The target was an AAA family ATPase from Micrococcales, possibly a single domain of the full protein. Its binding site spanned helices and neighbouring loops, mixing nonpolar and charged side chains.

Target sequence: MQKERERTHRPWLCVLAGRSGMGKTTLAKQLAQATGACYLRVDAVETALYRVQEHVGTAGYVVVHEVAASNLLLGMNVIADAVNAVPEARAAWRETAHRCGAQLTVLETVLLDGDEHRRRVESRQADIPGHHVPRWSEVQVDGWVPWNEDRDGARVVVDTTVAESALRDARGALPAP

Starting minibinder, 63 residues: SEWIEEAAERALDYLEENRISYEDIGFDSEDEVREALEKYFEEVGNPDIPPPFVLFSLRQMKR

At the start, the binder's third helix set Phe53 and Phe56 against the surface around target Tyr61, with Pro52, Leu55 and Arg59 along the target stretch from Val86 to Ala92. The first helix and the following loop reached target Ala91, Pro87 and Arg151. All structures and effects on binding were computed, not measured. Every replacement was made in the binder, on the current lead.

The first variant, p.Asn46Ile with p.Ser57Leu, came out behind the starting design in the prediction. Loop residue Asn46 had made no steady target contact, and Ser57 in the third helix had only grazed target Thr58. The variant could not be placed reliably, leaving the cause unclear.

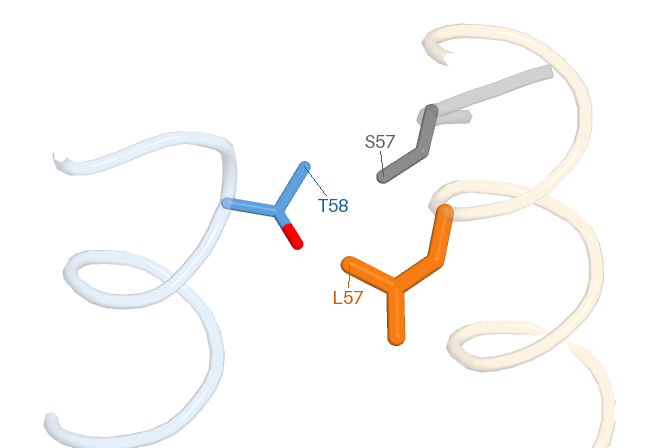
p.Ser57Leu beside target Thr58, with the old side chain gray, the new one orange and the target blue. These views use one predicted model apiece and draw its polar contacts as dashes; the description keeps to bonds found in a majority of the models.

With p.Phe56Met, the design became a far better predicted binder and the current lead. In the third helix, phenylalanine had rested on target Thr58, Tyr61 and Val86. Methionine kept the first two and exchanged Val86 for Glu88 and Ala89, suggesting that a flexible nonpolar chain fitted better than a rigid ring. Binder Tyr14 also gained packing and a backbone hydrogen bond with target Glu88.

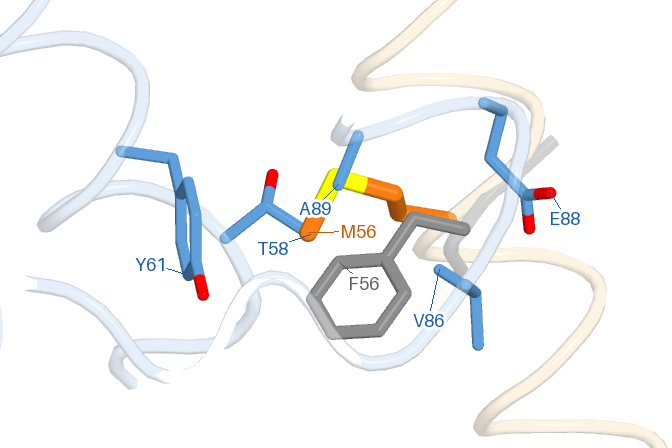
p.Phe56Met among target Thr58, Tyr61, Val86, Glu88 and Ala89.

The loop replacement p.Arg19Asn came out about level in the prediction and was not kept. Both residues hydrogen-bonded to the backbone of target Asp150, so that contact apparently needed no positive charge.

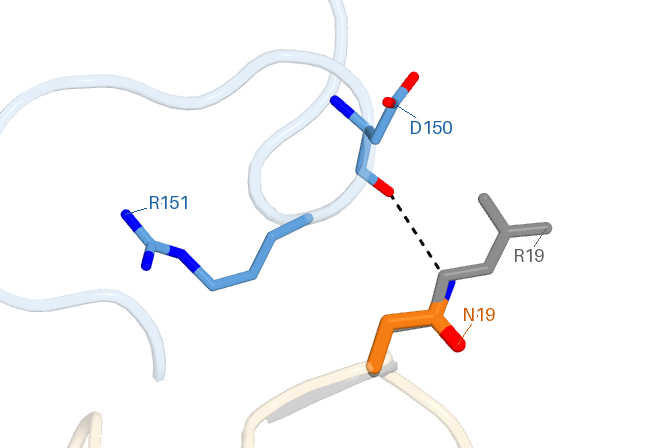
p.Arg19Asn near target Asp150 and Arg151.

Combining p.Arg19Gly and p.Tyr40Phe gave a poorer predicted binder. Glycine lost the hydrogen bond to target Asp150 and only brushed Arg151, while position 40 in the second helix had no steady target contact either way. The lost bond, a looser loop or a change within the binder's fold could have contributed.

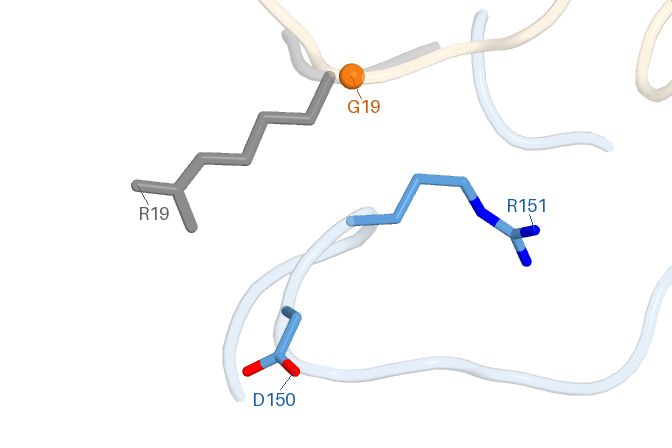
p.Arg19Gly near target Asp150 and Arg151.

The p.Met56Asn variant came out far behind in the prediction. Methionine had lain against target Thr58, Tyr61, Glu88 and Ala89, whereas asparagine yielded no dependable binding arrangement. A short polar amide probably could neither fill that space nor make up for the water it would shed.

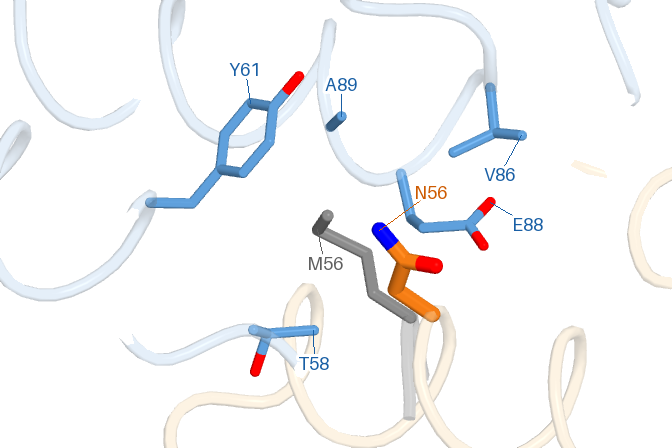
p.Met56Asn among target Thr58, Tyr61, Glu88 and Ala89.

Together, p.Phe53Ala and p.Arg59Lys made a much poorer predicted binder. Phe53 had covered target Tyr61, Val62 and His65, and Arg59 had leaned on Val86 while forming a salt bridge with Glu88. The variant's placement was uncertain, and removal of the ring could not be separated from shortening of the basic side chain.

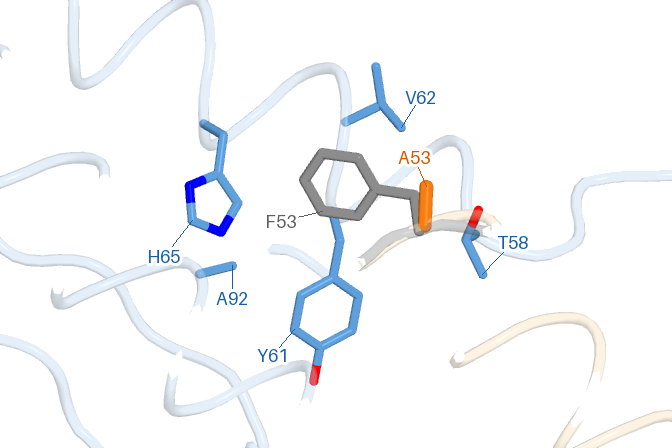
p.Phe53Ala, laid onto the earlier design's pose, by target Tyr61, Val62 and His65.

Pairing p.Arg19Gly with p.Arg59His left the prediction about even, and the current lead stayed. Glycine again gave up the bond to target Asp150. Histidine retained the contact with target Val86 and replaced the Glu88 salt bridge with packing and a hydrogen bond, which may have been an adequate substitute. Binder Arg63 also picked up target Gly143.

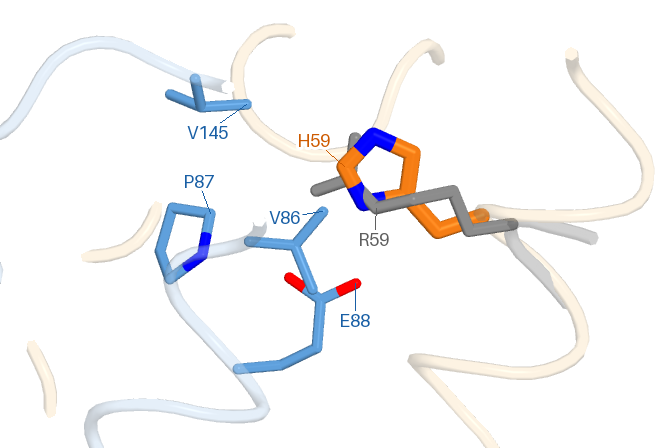
p.Arg59His beside target Val86, Pro87, Glu88 and Val145.

A variant carrying p.Phe53Leu and p.Arg59Lys fell far behind in the prediction. Leucine still met target Tyr61, Val62 and His65, and lysine kept the Glu88 salt bridge but lost Val86. The binder shifted, drawing its Tyr14 off target Glu88 and Ala91. Similar chemistry apparently did not ensure a similar fit, though neither replacement could be singled out.

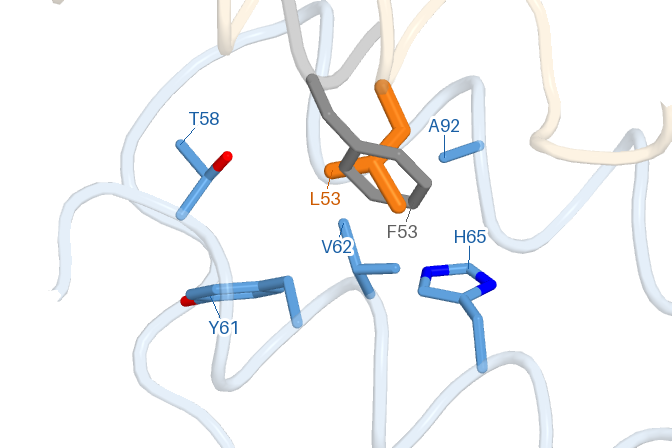
p.Phe53Leu against target Tyr61, Val62 and His65.

On its own, p.Phe53Trp produced a far poorer predicted binder. Phenylalanine's seat on target Tyr61, Val62 and His65 gave way to an uncertain placement. Because tryptophan is also aromatic, its larger size or different shape was the likely difficulty.

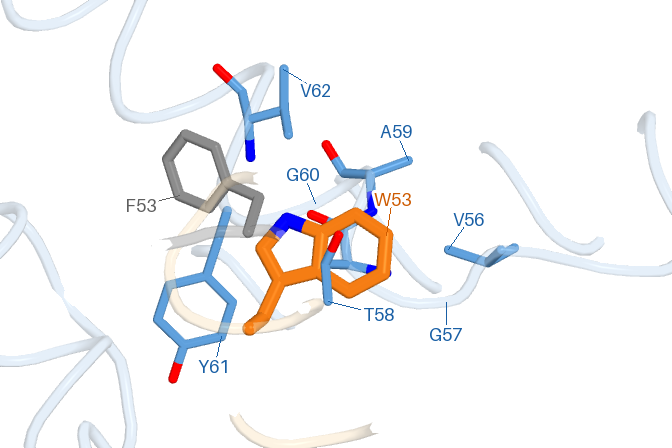
p.Phe53Trp, superimposed on the earlier design's pose, near target Thr58, Tyr61 and Val62.

The prediction put p.Arg19Lys with p.Arg59Leu far behind the current lead. Lys19 formed a salt bridge with target Asp150 in place of the backbone bond. Leu59 still touched target Val86 but could offer Glu88 no polar partner, and binder Tyr14 lost its bond to that residue's backbone. Leaving the carboxylate unpaired was a plausible cost, although this variant did not isolate it.

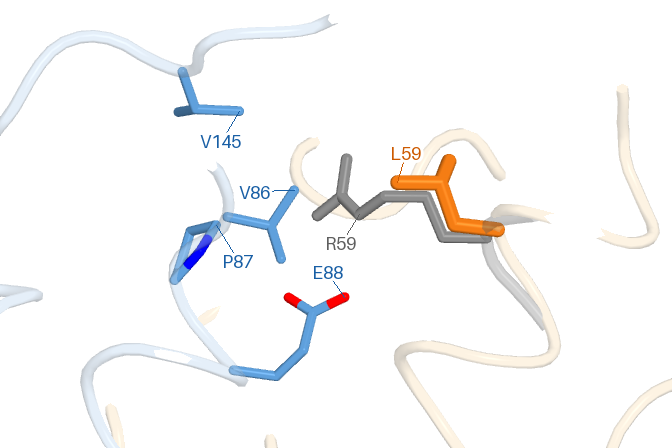
p.Arg59Leu beside target Val86, Pro87, Glu88 and Val145.

Next, p.Arg19Asn with p.Leu58Ile came out ahead in the prediction, and both entered the current lead. Asn19 preserved the bond to the backbone of target Asp150. Binder Asp24 regained packing on target Arg151, while Tyr14 lost its contacts with target Glu88. Since p.Arg19Asn alone had been neutral, the gain seemed to require Ile58. That third-helix position had no steady target contact before or after, so any effect was presumably indirect.

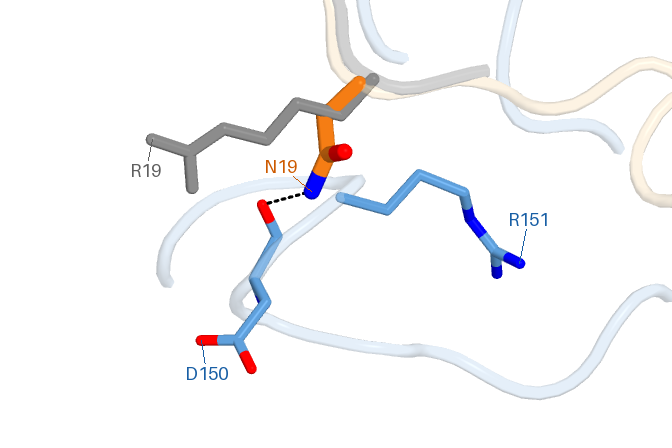
p.Arg19Asn alongside target Asp150 and Arg151.

Introducing p.Asp24Tyr and p.Ser57Tyr gave a much poorer predicted binder, with no reliable placement. The first removed the loop's salt bridge to target Arg151, and the second put a large ring where serine had just reached target Thr58. Lost charge pairing, crowding or both could have been responsible.

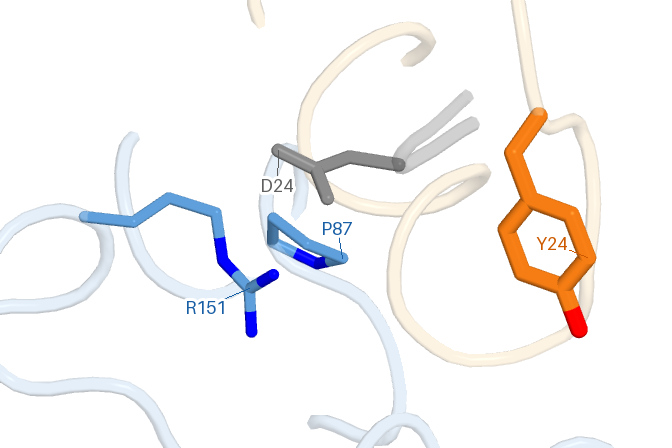
p.Asp24Tyr, laid onto the earlier design's pose, near target Pro87 and Arg151.

The variant with p.Tyr14Phe and p.Pro50Ala was a better predicted binder and became the current lead. In the first helix, Phe14 stayed against target Ala91 without tyrosine's hydrogen bond to the Ala92 backbone, so the hydroxyl appeared dispensable. Loop position 50 made no lasting target contact in either form, and binder Ile20 lost target Glu88. These contacts did not explain the gain.

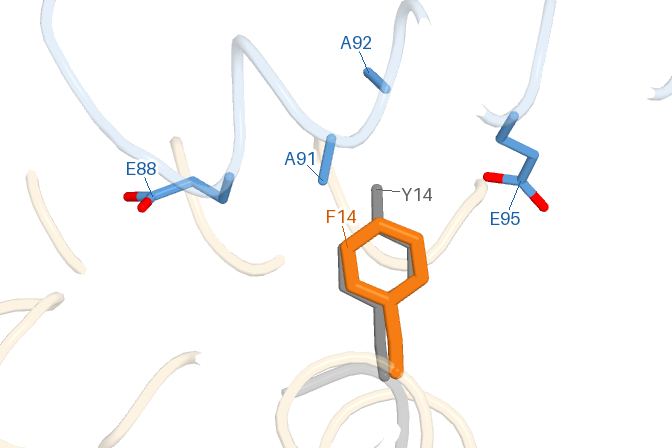
p.Tyr14Phe by target Glu88, Ala91, Ala92 and Glu95.

With p.Leu55Lys, the design dropped far behind in the prediction. Leucine in the third helix had rested against target Glu88, and the lysine variant could not be positioned with confidence. Although lysine might seem a natural partner for glutamate, this position probably depended on nonpolar packing against its carbon atoms.

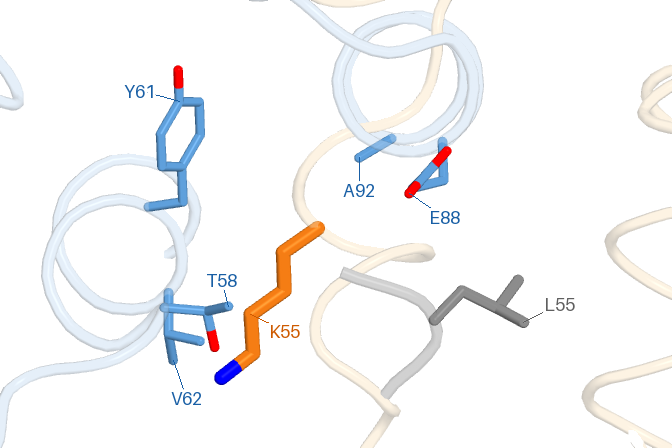
p.Leu55Lys, superimposed on the earlier design's pose, among target Tyr61, Glu88 and Ala92.

The replacements p.Met56Phe and p.Ser57Met yielded a far poorer predicted binder. Met56's fit against target Thr58, Tyr61, Glu88 and Ala89 gave way to an unreliable arrangement. This agreed with the earlier preference for methionine at 56, though added bulk at 57, near target Thr58, may also have mattered.

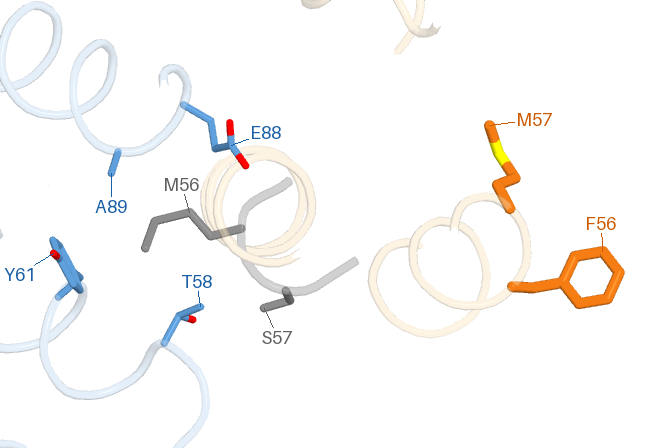
p.Met56Phe and p.Ser57Met, laid onto the earlier design's pose, by target Thr58, Tyr61, Glu88 and Ala89.

Combined, p.Asp24Thr and p.Arg59Lys came out far behind in the prediction. Threonine touched target Pro87 instead of pairing with Arg151, lysine only skimmed target Val86 and Glu88, and the binder shifted. Losing both salt bridges was a likely explanation.

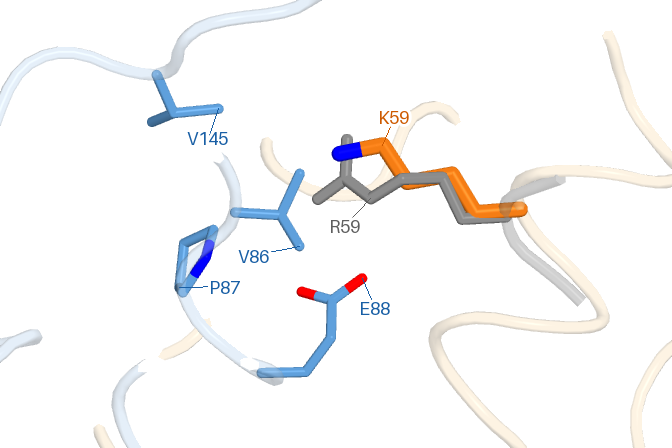
p.Arg59Lys beside target Val86, Pro87, Glu88 and Val145.

The pair p.Asn19Arg and p.Gln60Glu ran roughly level in the prediction and was not kept. Arginine lost the backbone bond and merely brushed target Asp150 and Arg151. In the third helix, glutamate gave up glutamine's faint contact with target Gly57 and Thr58, while binder Ile20 regained target Glu88. Both replaced positions seemed peripheral.

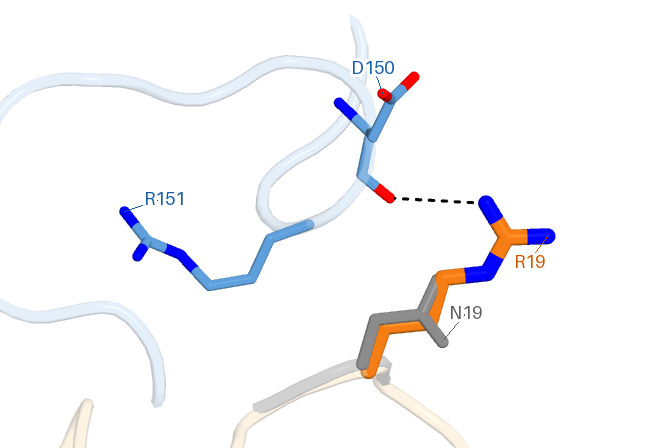
p.Asn19Arg near target Asp150 and Arg151.

The best design overall carried p.Tyr14Phe, p.Arg19Asn, p.Pro50Ala, p.Phe56Met and p.Leu58Ile. It was a far better predicted binder than the start, with a confidently modelled interface.

Final sequence: SEWIEEAAERALDFLEENNISYEDIGFDSEDEVREALEKYFEEVGNPDIAPPFVLMSIRQMKR

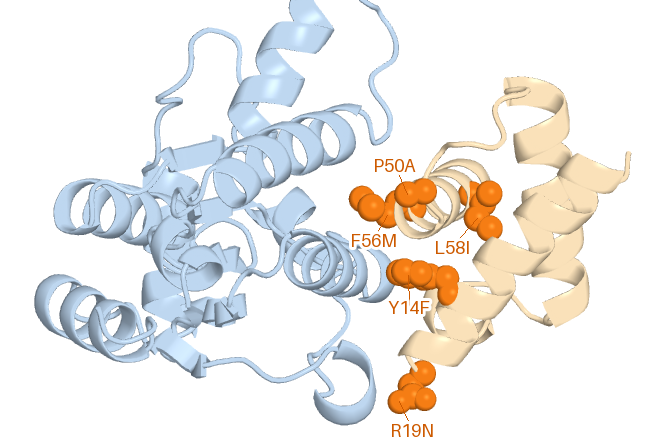
The final complex, with the target pale blue, the binder pale orange and side chains that differ from the start as orange spheres.

Against this target, the predictions favored an interface carried by the binder's third helix: flexible, nonpolar Met56 against target Thr58, Tyr61, Glu88 and Ala89, Phe53 over Tyr61, Val62, His65 and Ala92, and nonpolar Leu55 against Glu88. At binder position 59 they favored a side chain that both rested on target Val86 and made a polar contact with Glu88, meaning arginine or possibly histidine. Support came from a ring at binder position 14 on target Ala91 and from acidic Asp24 paired with target Arg151, while binder position 19 was more tolerant.

The replacements to avoid, according to the predictions, were asparagine or phenylalanine at binder position 56, tryptophan at 53 and lysine at 55. Smaller residues at 53, lysine or leucine at 59, loss of Asp24 and bulkier residues in place of Ser57 also came out behind, but only ever in paired replacements, so their individual costs remained uncertain.